Q: The target is the Tat pathway signal protein from Brevundimonas, and the binder is an antibody Fv with a heavy-chain and a light-chain variable domain. How does the starting design sit?
Target: MDRRQMITGLWASSCLMAAAPAAYAGPKAEGGSSAGGQLRMALTNATVLRRTGRRGVMSVESTLDIADGALFERAKLSQPRLNAAFNEAIQLYASRMLPHAVPDLNAITATLQRATDCVLGRAGAKVLLGTVMVT
Starting design: VH: EVKLLESGGGLVQPGGSLKLSCAASGFTVRKNWMNWVRQAPGKGLEWIGEIQKDRGYTNYTPSLKDKFIISRDNAKNTLYLQMIKVRSEDTALYYCVRGLGSLSAEDSWGQGTLVTVSA VL: QAVVTQESALTTSPGETVTLTCRSSTGAVTNGHFANWVQEKPDHLFTGLIGGTIIRVPGVPARFSGSLIGDKAALTITGAQTEDEAIYFCALDYNQHWVFGGGTKLTVL

Backbone model:
Amino acid sequence: MDRRQMITGLWASSCLMAAAPAAYAGPKAEGGSSAGGQLRMALTNATVLRRTGRRGVMSVESTLDIADGALFERAKLSQPRLNAAFNEAIQLYASRMLPHAVPDLNAITATLQRATDCVLGRAGAKVLLGTVMVT
Amino acid sequence: EVKLLESGGGLVQPGGSLKLSCAASGFTVRKNWMNWVRQAPGKGLEWIGEIQKDRGYTNYTPSLKDKFIISRDNAKNTLYLQMIKVRSEDTALYYCVRGLGSLSAEDSWGQGTLVTVSA
Amino acid sequence: QAVVTQESALTTSPGETVTLTCRSSTGAVTNGHFANWVQEKPDHLFTGLIGGTIIRVPGVPARFSGSLIGDKAALTITGAQTEDEAIYFCALDYNQHWVFGGGTKLTVL
């Protein structure tokens, strides 16, 4: 099986399998009236192959822009799960990159957005990329 | 060329208020995370708070939350720090800082403005 | 209440490699703390060096590098120069608020 098939299938299936947290994702948000915010996500690193065949590191900075105060508080409490999901998503993306490819920022944003919505059980937390670099 | 110029410091009596300004040039304040940091005489650095890029959400050091208000004027490209009911321990150099903690590597510090609180 | 701890003073010589560390009272320092390093020179001249644990601010000499070593954030100066004599602060982000360390005075003799 090629990597493209595995990444797409597994990620989508994992999010669908999160149906069990639907009881979690109910509108049981506390506070409701607190201000939203941007939540900095842990720097995510993944190994990539360079054109020379040497190993490099792709580093991805991101934030979540969350206008809803209750969702913002839930995201803060969910940060370990969000960071883990981001690490998995970026490592999977990096494993499929061709050795000399430039990171596709739209693809990275989309996969992080799906991971975010899956962990939080709803939309409303917008992924914003900061710096993406390969060293 | 990025510049941050703090102003508005000076002598203030305990219980008074003061509003500090930070005029920015070479970048757009609204598009950046902006911070206030202070250094009391003979002390280390203390982060006061931030105003986040775009929507302008604010966060503060929890113990300082009711003492300061951070705001900005995007038309003037200027950051503000309102100090409320100042006490002698608020005597410090106050710095405007761009980006602190940003991976964009746009971390820039102003020269500071001195606030002295004395009766 | 998190406490960030740094060496109070270190001495090195020109050309030597020196490593400054930044410890968190809450446990291991991770990328989620976004370790930040700032240099203070007289009189209260602050220059950002490293953000996000590893990212060098543009214009900062390549001899400065940031990393995680064991449970700490670290600033390494490879080939220290006399102008590197300064006070170095680290800052760690604790769930949307920053805490600075006490600073390390680096002497270059």

A: Residues are numbered sequentially along each chain. The structures and the verdicts on binding are all computed, not measured, so any of them may be mistaken. In the model, the binder covers a target strand running from G36 to L43, with E61 and D65 nearby. Target R40 is the hub: heavy-chain E50 and light-chain D93 form salt bridges with it, while heavy-chain W33 and light-chain F34 and W98 pack against it. Heavy-chain R55 pairs with target D65, heavy-chain Q52 hydrogen-bonds to the backbone of target Q38, and heavy-chain Y57 lies over target G36 and G37.

Q: Take heavy-chain S102A first. S102, in CDR-H3, makes only marginal contact with target E61. Is binding gained or reduced?

A: Gained, according to the prediction, so S102A joins the working design. A102 touches E61 as lightly as serine did, and light-chain I55 loses its packing on target M133. These contacts don't account for the gain.

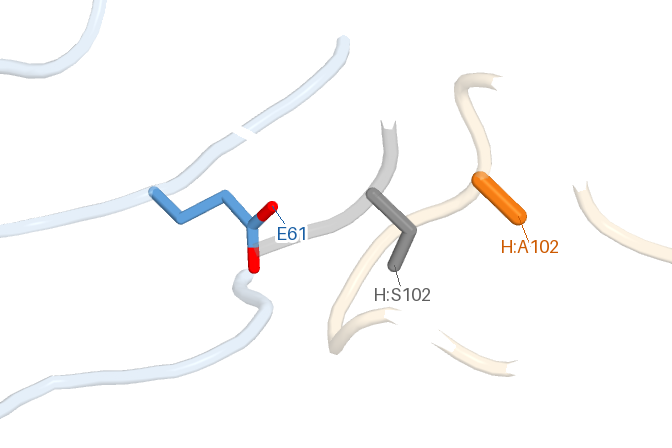
Heavy-chain S102A beside target E61, with the old side chain in gray, the new one in orange and the target residue in blue. Throughout, dashed lines are the polar contacts of just the one model drawn; the discussion ignores those that don't recur across predictions.

Q: Next is heavy-chain K53P, in CDR-H2. K53 lies at the edge of target Q38, touching it slightly. Would this mutant hurt the binder's grip on the target?

A: Yes, it is predicted to weaken binding severely, and the working design keeps K53. P53 still grazes Q38, but the whole binder shifts in the model. Proline is rigid, so it may disturb the shape of this loop.

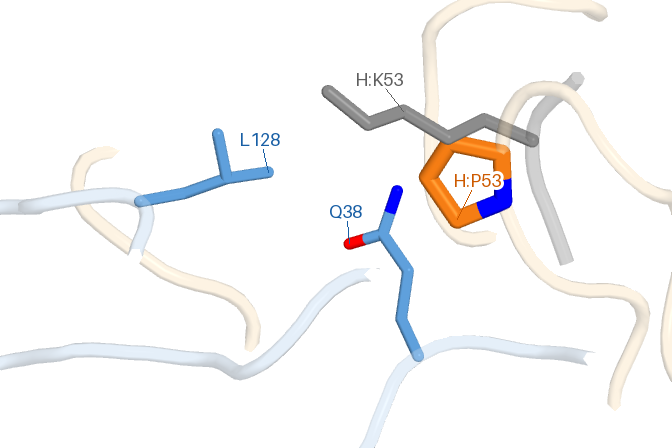
Heavy-chain K53P, shown with target Q38 and L128.

Q: Consider heavy-chain Y57D, also in CDR-H2. Y57 packs against target G36, G37 and F72 and hydrogen-bonds to target K76. Does the substitution strengthen or weaken the complex?

A: It weakens it greatly, by the prediction, and Y57 stays. The model of this mutant isn't reliable enough to say what D57 touches. A likely reason is that aspartate is small and charged, with no aromatic ring to cover the glycines and F72.

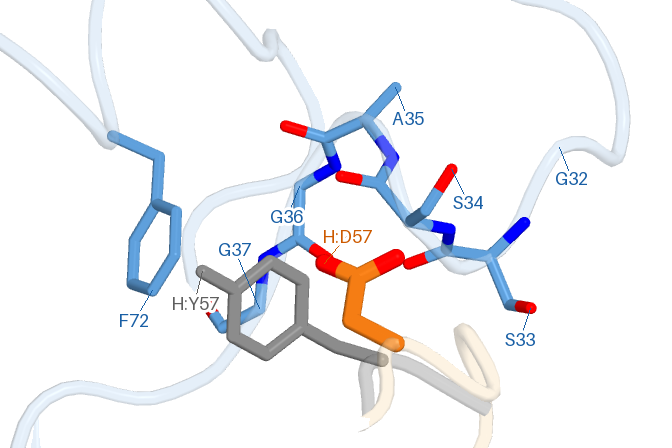
Heavy-chain Y57D, laid onto the earlier design's pose, near target G32, S33, S34, A35, G36, G37 and F72.

Q: Now heavy-chain Q52T. Q52 packs on target Q38, and its side chain hydrogen-bonds to that residue's backbone. After the change, does the binder attach to the target better than before?

A: No, it is expected to attach far less well, so Q52 remains in the working design. Again the modelled pose is too uncertain for new contacts to be read from it. Threonine is shorter than glutamine, and probably can't replace both interactions with Q38.

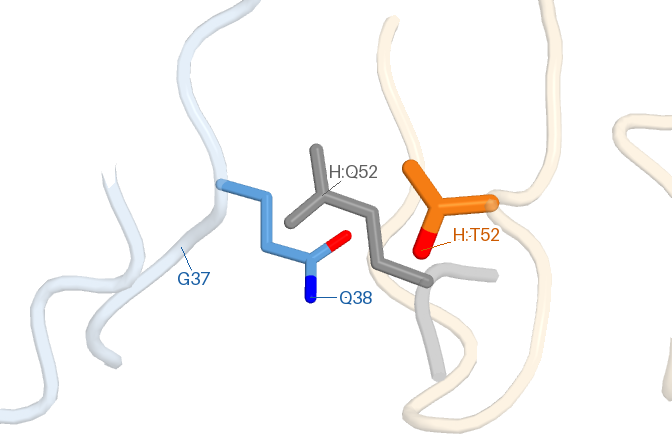
Heavy-chain Q52T, shown with target G37 and Q38.

Q: Heavy-chain S104A is in CDR-H3, where the backbone of S104 hydrogen-bonds to target E61. Is binding gained or reduced?

A: Reduced, the prediction says, and S104 is kept. The backbone of A104 makes the same hydrogen bond to E61, so the listed contacts leave the loss unexplained. What alanine lacks is the serine hydroxyl, though the model shows no target contact for it.

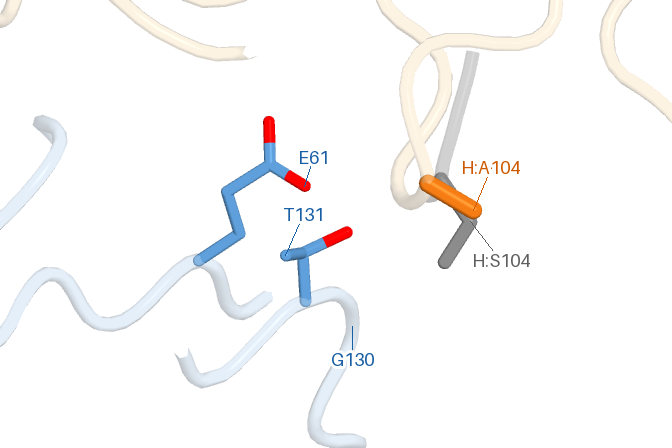
Heavy-chain S104A, shown with target E61, G130 and T131.

Q: What about heavy-chain W33T, in CDR-H1? W33 packs on target Q38 and R40. Would the mutant hurt the grip?

A: Yes, a large loss of binding is predicted, and W33 stays. T33 has no steady contact with the target. Heavy-chain Y57 also comes off target G36, and the hydrogen bond from the heavy-chain S104 backbone to E61 disappears. New contacts form elsewhere, including one between heavy-chain D54 and Q38, but they don't appear to compensate. Threonine is probably too small to fill tryptophan's place over Q38 and R40.

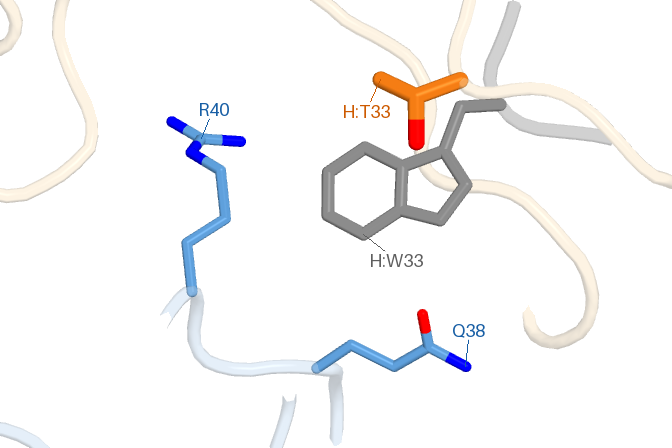
Heavy-chain W33T, shown with target Q38 and R40.

Q: Turn to the light-chain and F34Q, in CDR-L1. F34 packs on target R40, M41 and A42. Does this strengthen or weaken the complex?

A: It strengthens it, in the prediction, and the working design now carries Q34 alongside heavy-chain A102. Q34 still packs on R40 but gives up M41 and A42. Nearby, light-chain Q96 packs on target L39 and gains hydrogen bonds with R40, while the heavy-chain S104 backbone loses its bond to E61. Perhaps a polar side chain is simply a better neighbor for charged R40 than phenylalanine.

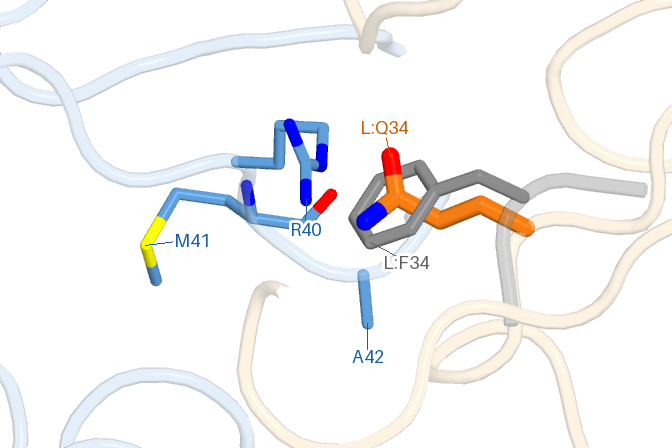
Light-chain F34Q, shown with target R40, M41 and A42.

Q: Light-chain D93N is in CDR-L3, where D93 forms a salt bridge with target R40. Does the binder attach better with asparagine?

A: No, about as before, by the prediction, and the working design keeps D93. N93 is neutral, so the salt bridge goes, leaving only slight contact with R40. Light-chain Q96 also loses its backbone hydrogen bond to R40, while heavy-chain K53 now packs on Q38. R40 still has heavy-chain E50 as an acidic partner, which may be why the loss costs little.

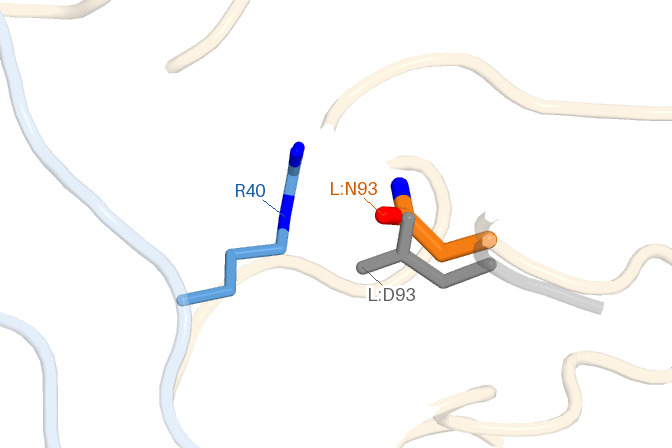
Light-chain D93N, shown with target R40.

Q: Heavy-chain Y57I returns to CDR-H2. In the current model, Y57 packs on target A35, G36 and G37. Is binding gained or reduced?

A: Reduced, and by a wide margin in the prediction, so Y57 stays. I57 keeps only the packing on G36, although heavy-chain K53 picks up contact with Q38. Isoleucine is greasy but has no aromatic ring, and, like aspartate, it probably covers too little of this surface.

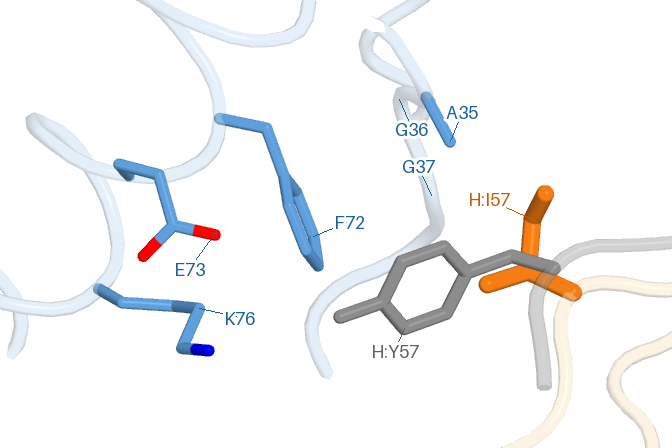
Heavy-chain Y57I, shown with target A35, G36, G37, F72, E73 and K76.

Q: And light-chain N31S, in CDR-L1? N31 packs on target L43. Would that hurt the grip?

A: Yes, it is predicted to weaken binding, and N31 is retained. S31 no longer reaches L43 and only brushes target A42. Serine is the smaller residue, which plausibly explains the lost packing.

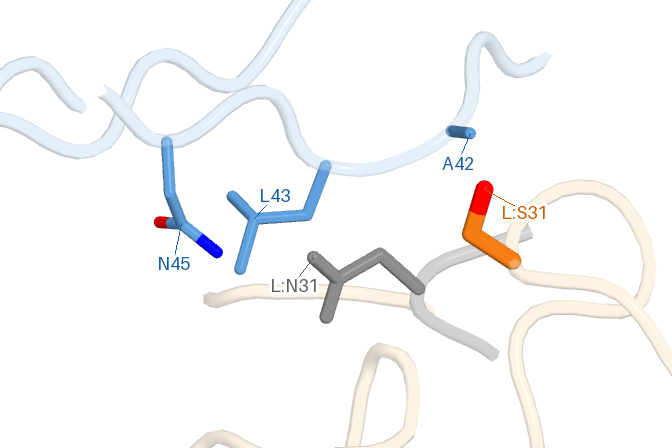
Light-chain N31S, shown with target A42, L43 and N45.

Q: Heavy-chain E106F is in CDR-H3, but E106 has no steady contact with the target. Does changing it strengthen or weaken the complex?

A: It strengthens it, the prediction suggests, and F106 enters the working design. F106 doesn't steadily touch the target either. The one gain is that heavy-chain L103 now packs on target L43, so any benefit is probably indirect, perhaps through the loop itself.

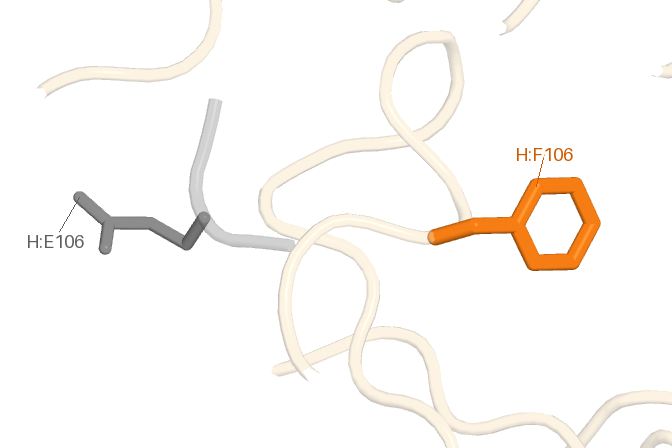
Heavy-chain E106F, with the old binder laid onto the new pose and no target residue close enough to draw.

Q: Heavy-chain W33F revisits CDR-H1, where W33 packs on target Q38 and R40. Does the binder attach better after this substitution?

A: No, the predicted binding is about the same, and the working design keeps W33. F33 still packs on Q38 but not on R40. Unlike threonine, phenylalanine is large and aromatic, which may be enough here.

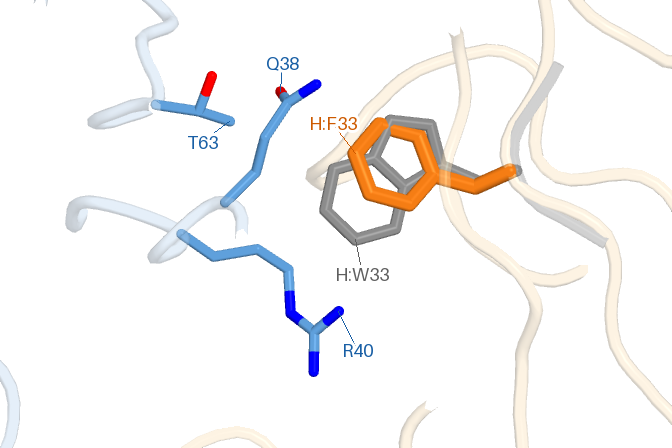
Heavy-chain W33F, shown with target Q38, R40 and T63.

Q: Light-chain D93N can be asked again, now that F106 is present. D93 still has its salt bridge with target R40. Is binding gained or reduced?

A: Neither; it is predicted to be essentially unchanged, and D93 stays. N93 barely meets R40, and light-chain Q96 loses its contacts there. In exchange, light-chain Q34 packs on R40 and the heavy-chain A102 backbone hydrogen-bonds to it. Other partners around R40 may again be making up for the missing charge.

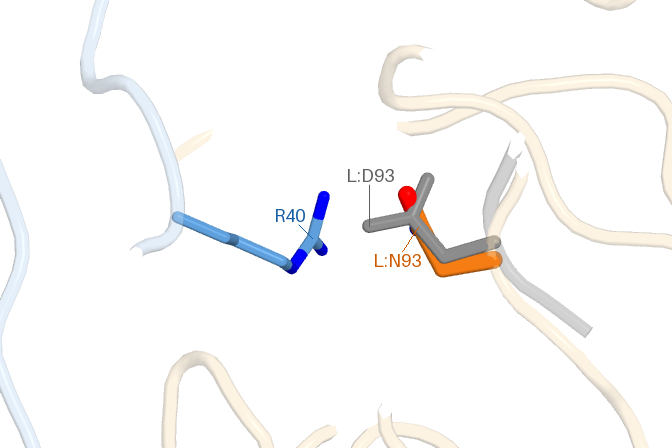
Light-chain D93N in the design carrying heavy-chain F106, shown with target R40.

Q: Heavy-chain A102K goes back to CDR-H3. A102 now packs on target R40, and its backbone hydrogen-bonds to target E61. Would lysine hurt the grip?

A: Yes, weaker binding is predicted, and A102 remains. K102 keeps the backbone bond to E61, packs on target T63 and L128, and hydrogen-bonds to the backbone of target L129. Despite those additions, it loses the packing on R40, and placing a second positive charge near that arginine may be unfavorable.

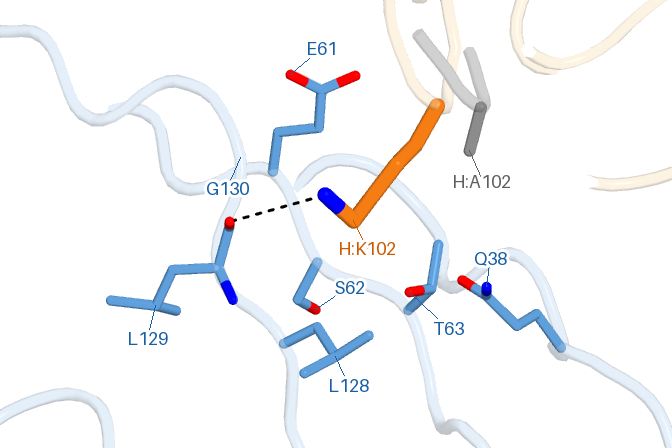
Heavy-chain A102K, shown with target Q38, E61, S62, T63, L128, L129 and G130.

Q: Which design ends up best overall?

A: The one combining heavy-chain S102A, light-chain F34Q and heavy-chain E106F, predicted to bind far better than the start.
Final design: VH: EVKLLESGGGLVQPGGSLKLSCAASGFTVRKNWMNWVRQAPGKGLEWIGEIQKDRGYTNYTPSLKDKFIISRDNAKNTLYLQMIKVRSEDTALYYCVRGLGALSAFDSWGQGTLVTVSA VL: QAVVTQESALTTSPGETVTLTCRSSTGAVTNGHQANWVQEKPDHLFTGLIGGTIIRVPGVPARFSGSLIGDKAALTITGAQTEDEAIYFCALDYNQHWVFGGGTKLTVL

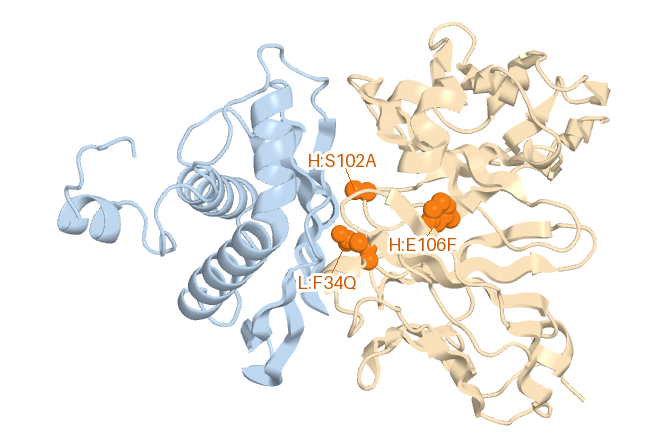
The whole final complex, with the target in pale blue, the binder in pale orange and the changed side chains as orange spheres.

Q: So what does this target want from a binder?

A: The predictions favor a large aromatic residue at heavy-chain 33, over Q38 and R40; tryptophan and phenylalanine score alike, and threonine does much worse. Heavy-chain 57 favors tyrosine against the G36 and G37 surface, and neither aspartate nor isoleucine replaces it. Heavy-chain 52 favors glutamine over the shorter threonine for holding Q38, and proline is best avoided at heavy-chain 53.

In CDR-H3, small alanine is favored at 102 over serine and lysine. Serine is favored over alanine at 104, and phenylalanine over glutamate at 106, though the contacts explain neither well. On the light-chain, asparagine at 31 is favored over serine for packing on L43, and glutamine at 34 over phenylalanine beside R40. R40 attracts acidic partners, but the one at light-chain 93 seems dispensable while heavy-chain E50 is present. E50 itself, like heavy-chain R55 facing D65, was never varied, so its importance is inferred from its contacts alone.